# Side-chain replacements in a minibinder against MutH

The starting design is an 89-residue helical minibinder that lays its first two helices against the DNA mismatch repair protein MutH from Histophilus somni.

Target sequence: MTALTPPQHEAELLQRAKSIAGLTFAELAEELNLVVPPDLKRDKGWVGMLIETALGATAGSKAEQDFSHLGIELKTIPVNQQGYPLETTFVSLAPLAQNSGVTWHSSHVRYKLSKVLWIPIEGERQIPLAERHVGVPILWQPSSSQEQRLRQDWEELMDYIVLGKLTEITARIGEVLQLRPKGANSRALTKGIGKNGEIIDTLPLGFYLRKEFTAEILHDFLMD

Starting binder sequence: MVEERRRRREELFDKNFELFKKLVKALFEKGLISESESLRLIFGFGIYILKQAEAGIEDPNLVEFIADTLTNVSYEEVLEEAKKVAEEE

Predicted starting complex, target first:
Amino acid sequence: MTALTPPQHEAELLQRAKSIAGLTFAELAEELNLVVPPDLKRDKGWVGMLIETALGATAGSKAEQDFSHLGIELKTIPVNQQGYPLETTFVSLAPLAQNSGVTWHSSHVRYKLSKVLWIPIEGERQIPLAERHVGVPILWQPSSSQEQRLRQDWEELMDYIVLGKLTEITARIGEVLQLRPKGANSRALTKGIGKNGEIIDTLPLGFYLRKEFTAEILHDFLMD
Amino acid sequence: MVEERRRRREELFDKNFELFKKLVKALFEKGLISESESLRLIFGFGIYILKQAEAGIEDPNLVEFIADTLTNVSYEEVLEEAKKVAEEE
């Protein structure tokens, strides 16, 4: 199988995404000469890699969009049998230190969420990986209301970070955007701001979208 | 062969997707289906279109798809809304 070239424009990307809607992971993997693993325990990123390969995403850094030449980020959404999101969605690492001058406009969160191609996938554990389906693609940009809600949450969460209140951050803070530990099983530490303004060692945090917000995105696509 | 089947699937998807969206929106706005039911339908649409294309069907019955997928709406209720949507075109 020859590797797919990156799509040259948005319409080509959408055409590719529509062409895989409804396929099982086995059917798609066969078209791409990929092997479906028995589960994701040793292959956590396999579903993302499958979709990236199918759509011709470039292998960039995690800081870059998956289709940076188009300004588009690719995100999969695991859903249950009713089509409702099963998980929060990772957006970007939080800048826990050296964050002077960071604004919403300059943030990685805003950049990553500026235009997103959402690919729903079946994510229930009882469905064998090979039998899970790819859903309908959704190209999305935040509405003015959605961006305002994201900005409010981002600014509130960044206030905790810059004021050294890392220990006060919980997953309940934020309407649509939250902070959660990233890479918790790695034990890797990063630099953050302590309660007295000192630099401390702390666990990495990531910005995540709540699953209710991704459900809103899916529903709004139909109402558009 | 794979490219031709893929192209047929894409054509069937494109041919039917706008009508599907308009119908789901109409059903939701009339209160006949819930937000969760709309999510179930959007996820199932791609699977349905793929199966229709594999069967060689050129004119999928979207009313039947919706009525078979959801337990709370009858074929007649969906058909009535589909007729209204078609007349607005």

The binder's first helix runs from polar contacts with target K18, S19 and E31 to nonpolar ones with target F221 and M223. Its second helix sets L39, I42 and F43 against a largely hydrophobic surface of target loops, strands and helix.

All structures and binding effects here are computed predictions, plausible but unmeasured. Each trial makes replacements in the best binder so far, called the reference.

## Trial 1: R9→K and F17→Y

Q: Binder R9 hydrogen-bonds to the target's S19 backbone and touches its L23, while binder F17 rests on target V136 and F221. What would you expect R9→K with F17→Y to do to binding, if anything?

A: Probably weaken it greatly, so the reference stays. K9 bonds instead to the backbone of target K18 and A21. Y17 keeps the same partners, but binder I42 loses target V136 and I138. Either a shifted anchor or a hydroxyl in nonpolar surroundings could be responsible.

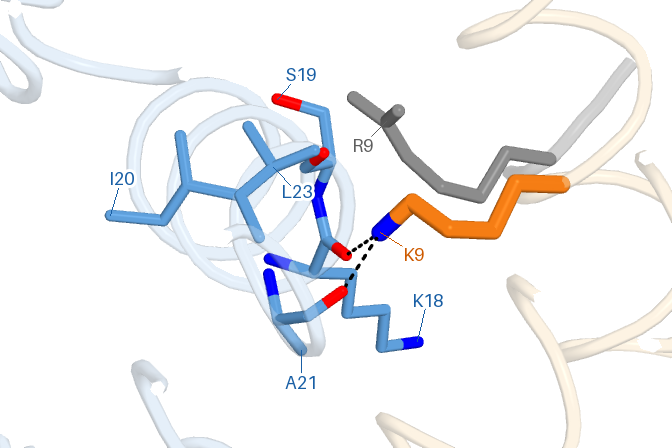
R9→K near target K18, S19, A21 and L23, with the old side chain gray, the new one orange and target residues blue. Here and below, any dashes link polar atoms that lie close in one sampled model; the text follows the consensus of the predictions, so the two can differ.

## Trial 2: R40→H

Q: Binder R40 lies against target Q82, hydrogen-bonding through both backbone and side chain. After R40→H, is binding predicted to be more or less avid?

A: Apparently neither, and the reference stands. H40 retains the packing and the backbone-to-backbone bond, suggesting that the lost side-chain bond adds little.

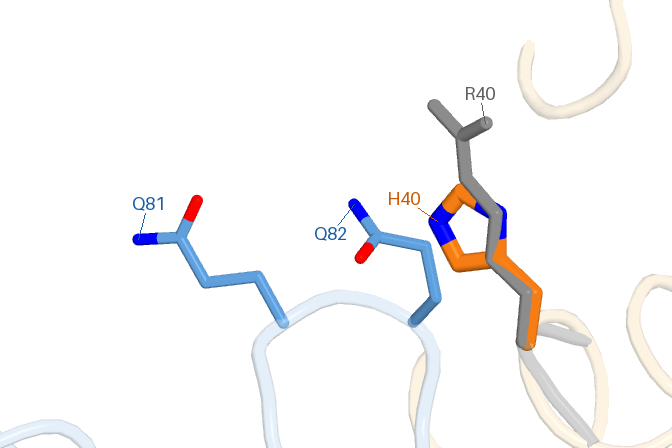
R40→H beside target Q81 and Q82.

## Trial 3: F28→Y

Q: Binder F28, in the first helix, leans on target H219 and M223. Would the F28→Y variant outcompete the reference?

A: Plausibly not; they are modelled as evenly matched, and F28 stays. Tyrosine meets the same residues, so its ring probably does the same job.

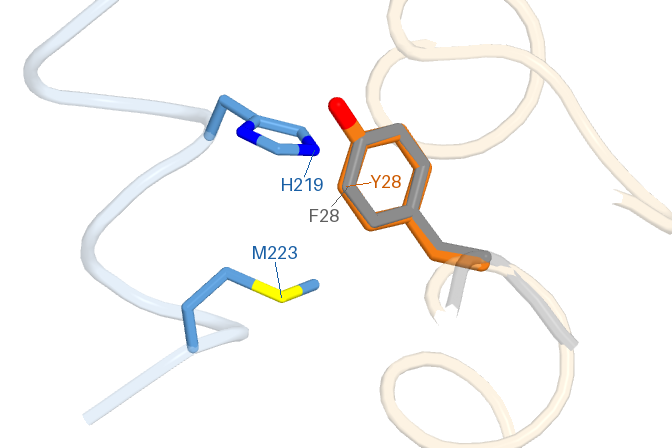
F28→Y beside target H219 and M223.

## Trial 4: V2→H

Q: Binder V2, at the start of the first helix, touches target E31. Does the V2→H variant bind more tightly than the reference in the prediction?

A: No, about as tightly, so V2 is retained. H2 has no lasting target contact, which suggests that this peripheral contact is dispensable.

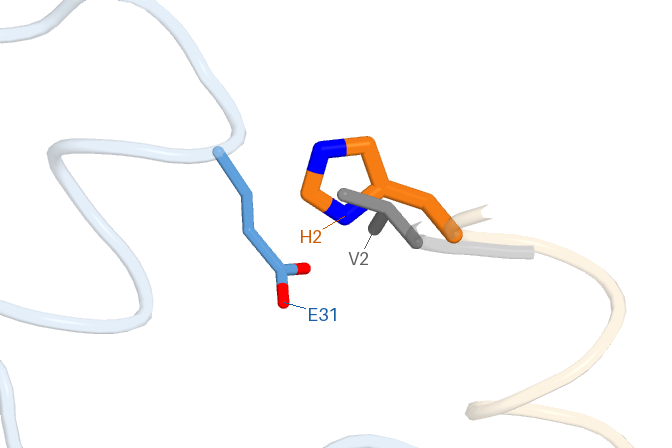
V2→H near target E31.

## Trial 5: S38→T

Q: Binder S38, in the second helix, only grazes target H219 and L222. Does S38→T leave predicted binding better or worse?

A: Better, and this becomes the reference. T38 rests against target H219 and hydrogen-bonds to it, while binder F20 gains contact with target L222. The added methyl group may both fill space and orient the hydroxyl.

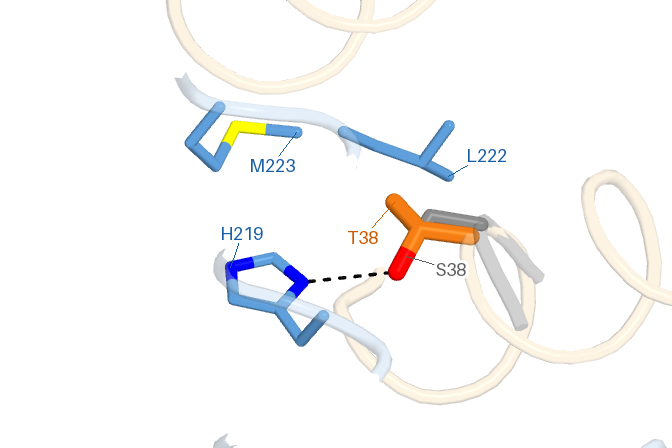
S38→T with target H219, L222 and M223.

## Trial 6: E35→P and L39→E

Q: In the binder's second helix, E35 touches target H219, and L39 nestles among target G83, Y84, L218 and H219. What would you expect from E35→P with L39→E?

A: Probably much weaker binding, so both are dropped. P35 only brushes target H219, and E39 keeps just target G83. A charge in leucine's nonpolar niche is a likely cause, though proline may also disturb the helix.

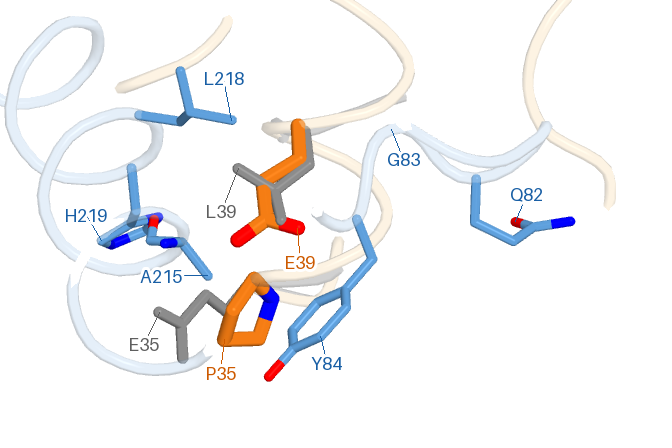
L39→E and E35→P with target G83, Y84, L218 and H219.

## Trial 7: R6→L and F28→M

Q: Binder R6 touches target S19 and forms a salt bridge with target E31; binder F28 meets target H219 and M223. After R6→L and F28→M, is binding more or less avid?

A: Far less avid, the prediction suggests, and the reference holds. L6 still touches target S19 but cannot form the bridge, while M28 keeps the ring's partners. The lost polar link may be to blame, but so may trading a rigid ring for a flexible chain.

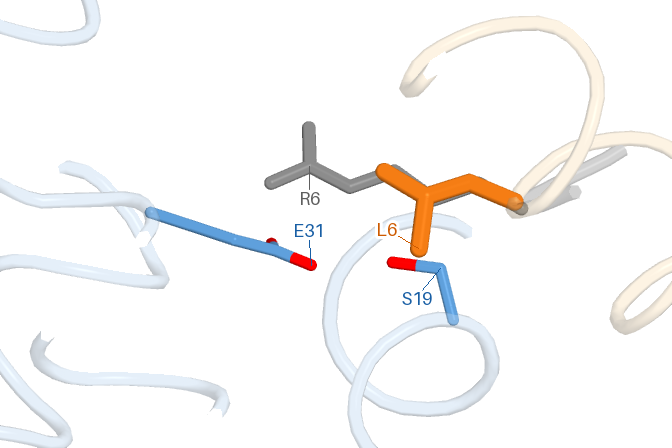
R6→L near target S19 and E31.

## Trial 8: E35→D

Q: Binder E35 lies against target H219. Would the E35→D variant outcompete the reference?

A: No, it is predicted to lose and is set aside. D35 still reaches target H219, while binder E10 loses target S19. The shorter side chain may offer less nonpolar surface, though the contacts do not clearly explain the decline.

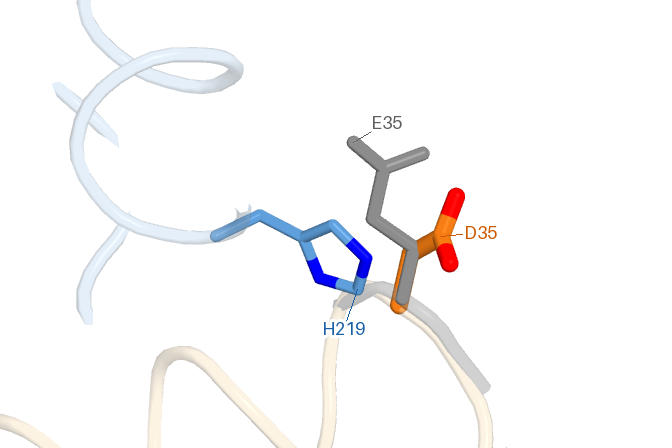
E35→D beside target H219.

## Trial 9: F28→Y and D68→S

Q: Binder F28 contacts target H219 and M223, whereas D68, in the binder's third helix, has no stable target partner. Does the variant with F28→Y and D68→S bind more tightly than the reference?

A: No, it is expected to bind about as tightly, and neither is kept. Y28 preserves the ring's contacts, as before, and S68 also stays out of the interface.

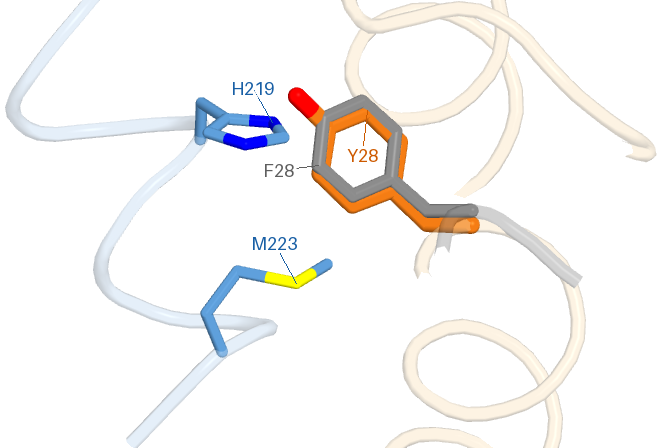
F28→Y with target H219 and M223.

## Trial 10: E35→F

Q: The reference sets E35 against target H219. Does E35→F leave binding better or worse?

A: Better, as computed, and F35 joins T38 in the reference. The ring spreads across target A215, E216 and H219. It probably covers this helix surface more fully, and removing a negative charge near target E216 may also help.

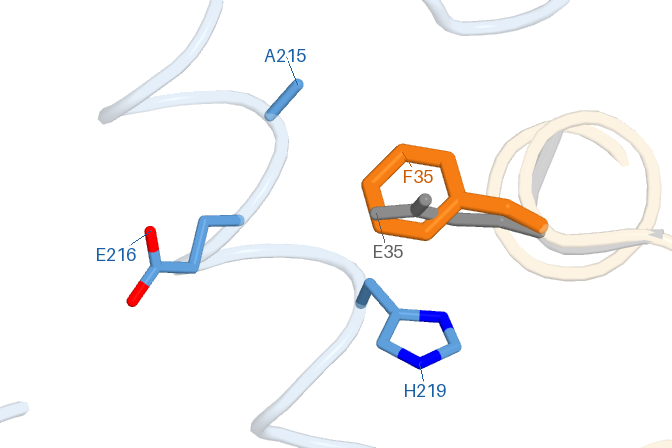
E35→F with target A215, E216 and H219.

## Trial 11: R6→H

Q: Binder R6 meets target S19 and pairs its charge with target E31. What would you expect R6→H to do to binding, if anything?

A: Probably little or nothing, so R6 remains. H6 touches and hydrogen-bonds to both residues, and binder R5 takes up a salt bridge with target E31. These polar links plausibly compensate for the arginine, as leucine did not.

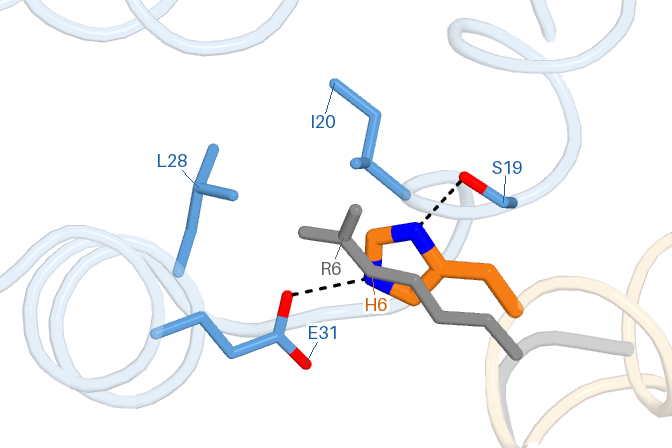
R6→H near target S19 and E31.

## Trial 12: L39→I and G46→S

Q: Binder L39 sits among target G83, Y84, L218 and H219; farther along its helix, G46 skims target A21, G22 and V136. After L39→I and G46→S, is binding more or less avid?

A: Much less avid in the prediction, so neither is adopted. I39 keeps leucine's partners and S46 meets target A21, but losses elsewhere include binder R40's backbone bond to target Q82. Isoleucine's branching or serine's added bulk might nudge the helix out of place.

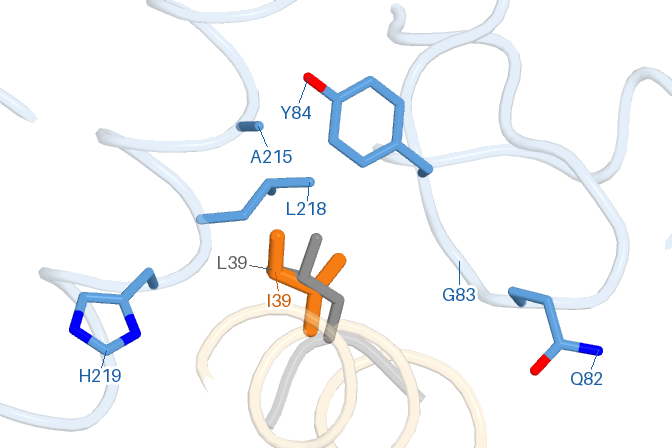
L39→I among target Q82, G83, Y84, L218 and H219.

## Trial 13: R9→D and K25→E

Q: In the binder's first helix, R9 and K25 hydrogen-bond to the backbone of target S19 and M223, respectively. Would a variant with R9→D and K25→E outcompete the reference?

A: No, it is predicted to lose heavily and is discarded. D9 has no steady partner, E25 touches target M223 without the bond, and binder I42 loses target V136 and I138. Carboxylates cannot donate hydrogen bonds to backbone carbonyls, a likely explanation, though each replacement's share is unknown.

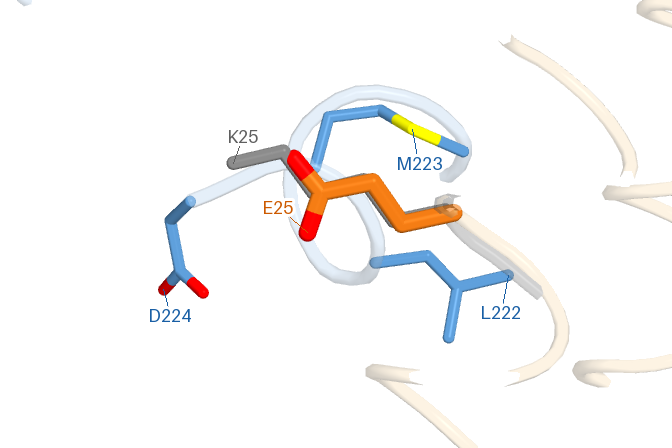
K25→E near target L222, M223 and D224.

## Trial 14: F35→R

Q: Binder F35 covers target A215, E216 and H219. Does the F35→R variant bind more tightly than the reference?

A: No, less tightly as modelled, so F35 stays. R35 touches target E216 and H219 but loses target A215 and forms no salt bridge. Together with the acidic variants, this suggests that nonpolar coverage matters more here than either charge.

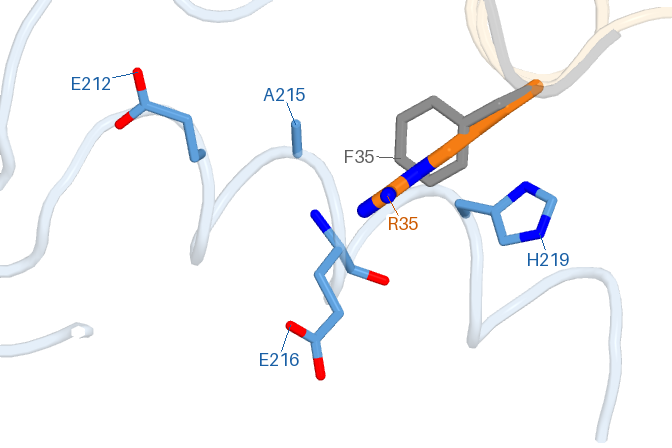
F35→R with target E212, A215, E216 and H219.

## Trial 15: E37→D and I42→L

Q: In the binder's second helix, E37 makes no sustained target contact, while I42 presses against target V136, I138, F221 and L222. Do E37→D and I42→L leave binding better or worse?

A: Better, by prediction, and both enter the reference. L42 exchanges target I138 for L218, and binder F43 gains target V134. Leucine may fit this hydrophobic patch more closely, but an indirect contribution from D37 cannot be excluded.

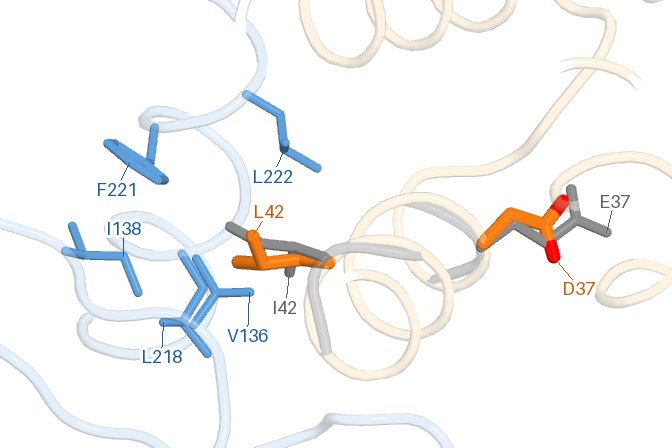
I42→L and E37→D with target V136, I138, L218, F221 and L222.

## Trial 16: T38→P and L42→K

Q: Binder T38 hydrogen-bonds to target H219, and binder L42 lies among target V136, L218, F221 and L222. What would you expect T38→P with L42→K to do to binding?

A: Probably weaken it sharply, leaving the reference unchanged. P38 touches target H219 without the hydrogen bond, and K42 gains target I138 but loses target L218 and L222. Binder K25 also loses its bond to target M223. Proline may distort the helix, and lysine's charge is probably costly to bury.

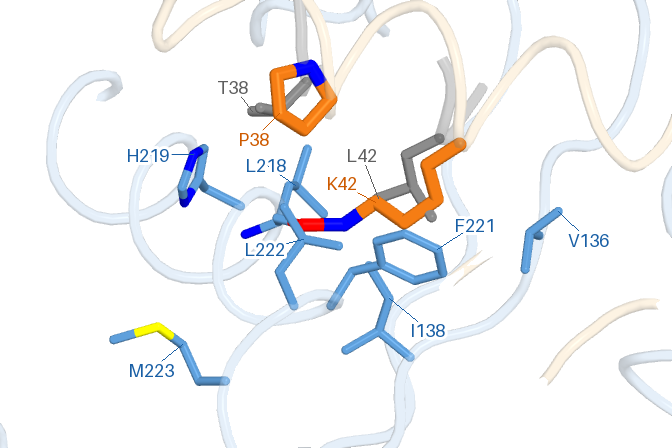
L42→K and T38→P with target V136, I138, L218, H219, F221 and L222.

## Trial 17: L42→D

Q: Binder L42 spans target V136, L218, F221 and L222. Would the L42→D variant outcompete the reference?

A: No, it is expected to lose, so L42 is kept. D42 reaches only target L222, and binder R9 loses a salt bridge that it makes with target E31 in the reference. Aspartate is probably too short and too polar for this patch.

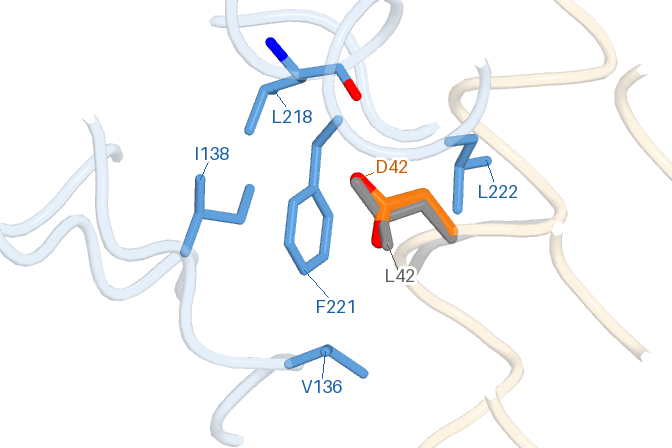
L42→D with target V136, L218, F221 and L222.

## The final design

The best design overall carries E35→F, E37→D, S38→T and I42→L. It is predicted to bind far better than the start, and its interface is modelled with confidence.

Final binder sequence: MVEERRRRREELFDKNFELFKKLVKALFEKGLISFSDTLRLLFGFGIYILKQAEAGIEDPNLVEFIADTLTNVSYEEVLEEAKKVAEEE

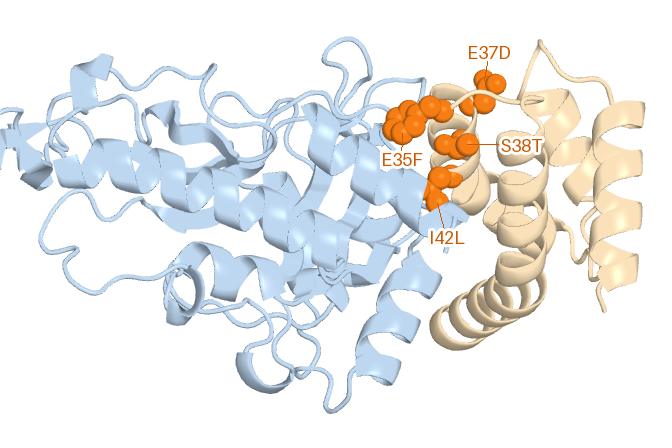
The whole final complex, with the target pale blue, the binder pale orange and side chains that differ from the start as orange spheres.

## What MutH wants from a binder

The predictions favor a mostly hydrophobic face on the binder's second helix: an aromatic ring at 35 over target A215 and H219, threonine at 38 bonding to that histidine, and leucines at 39 and 42, the latter introduced only alongside D37. Binder F43 also lies broadly against the target's strands and loop, though it is never varied.

On the binder's first helix, they favor keeping hydrogen-bond donors: arginine or histidine at 6 for target E31, and R9 and K25 for the target backbone. Binder position 28 accepts phenylalanine or tyrosine, and positions 2, 40 and 68 tolerate the replacements tried.

The predictions disfavor charged side chains at binder positions 35 and 42. On evidence from paired replacements only, they also caution against proline at 35 or 38, charge or altered branching at 39, added bulk at 46, and acidic residues at 9 and 25.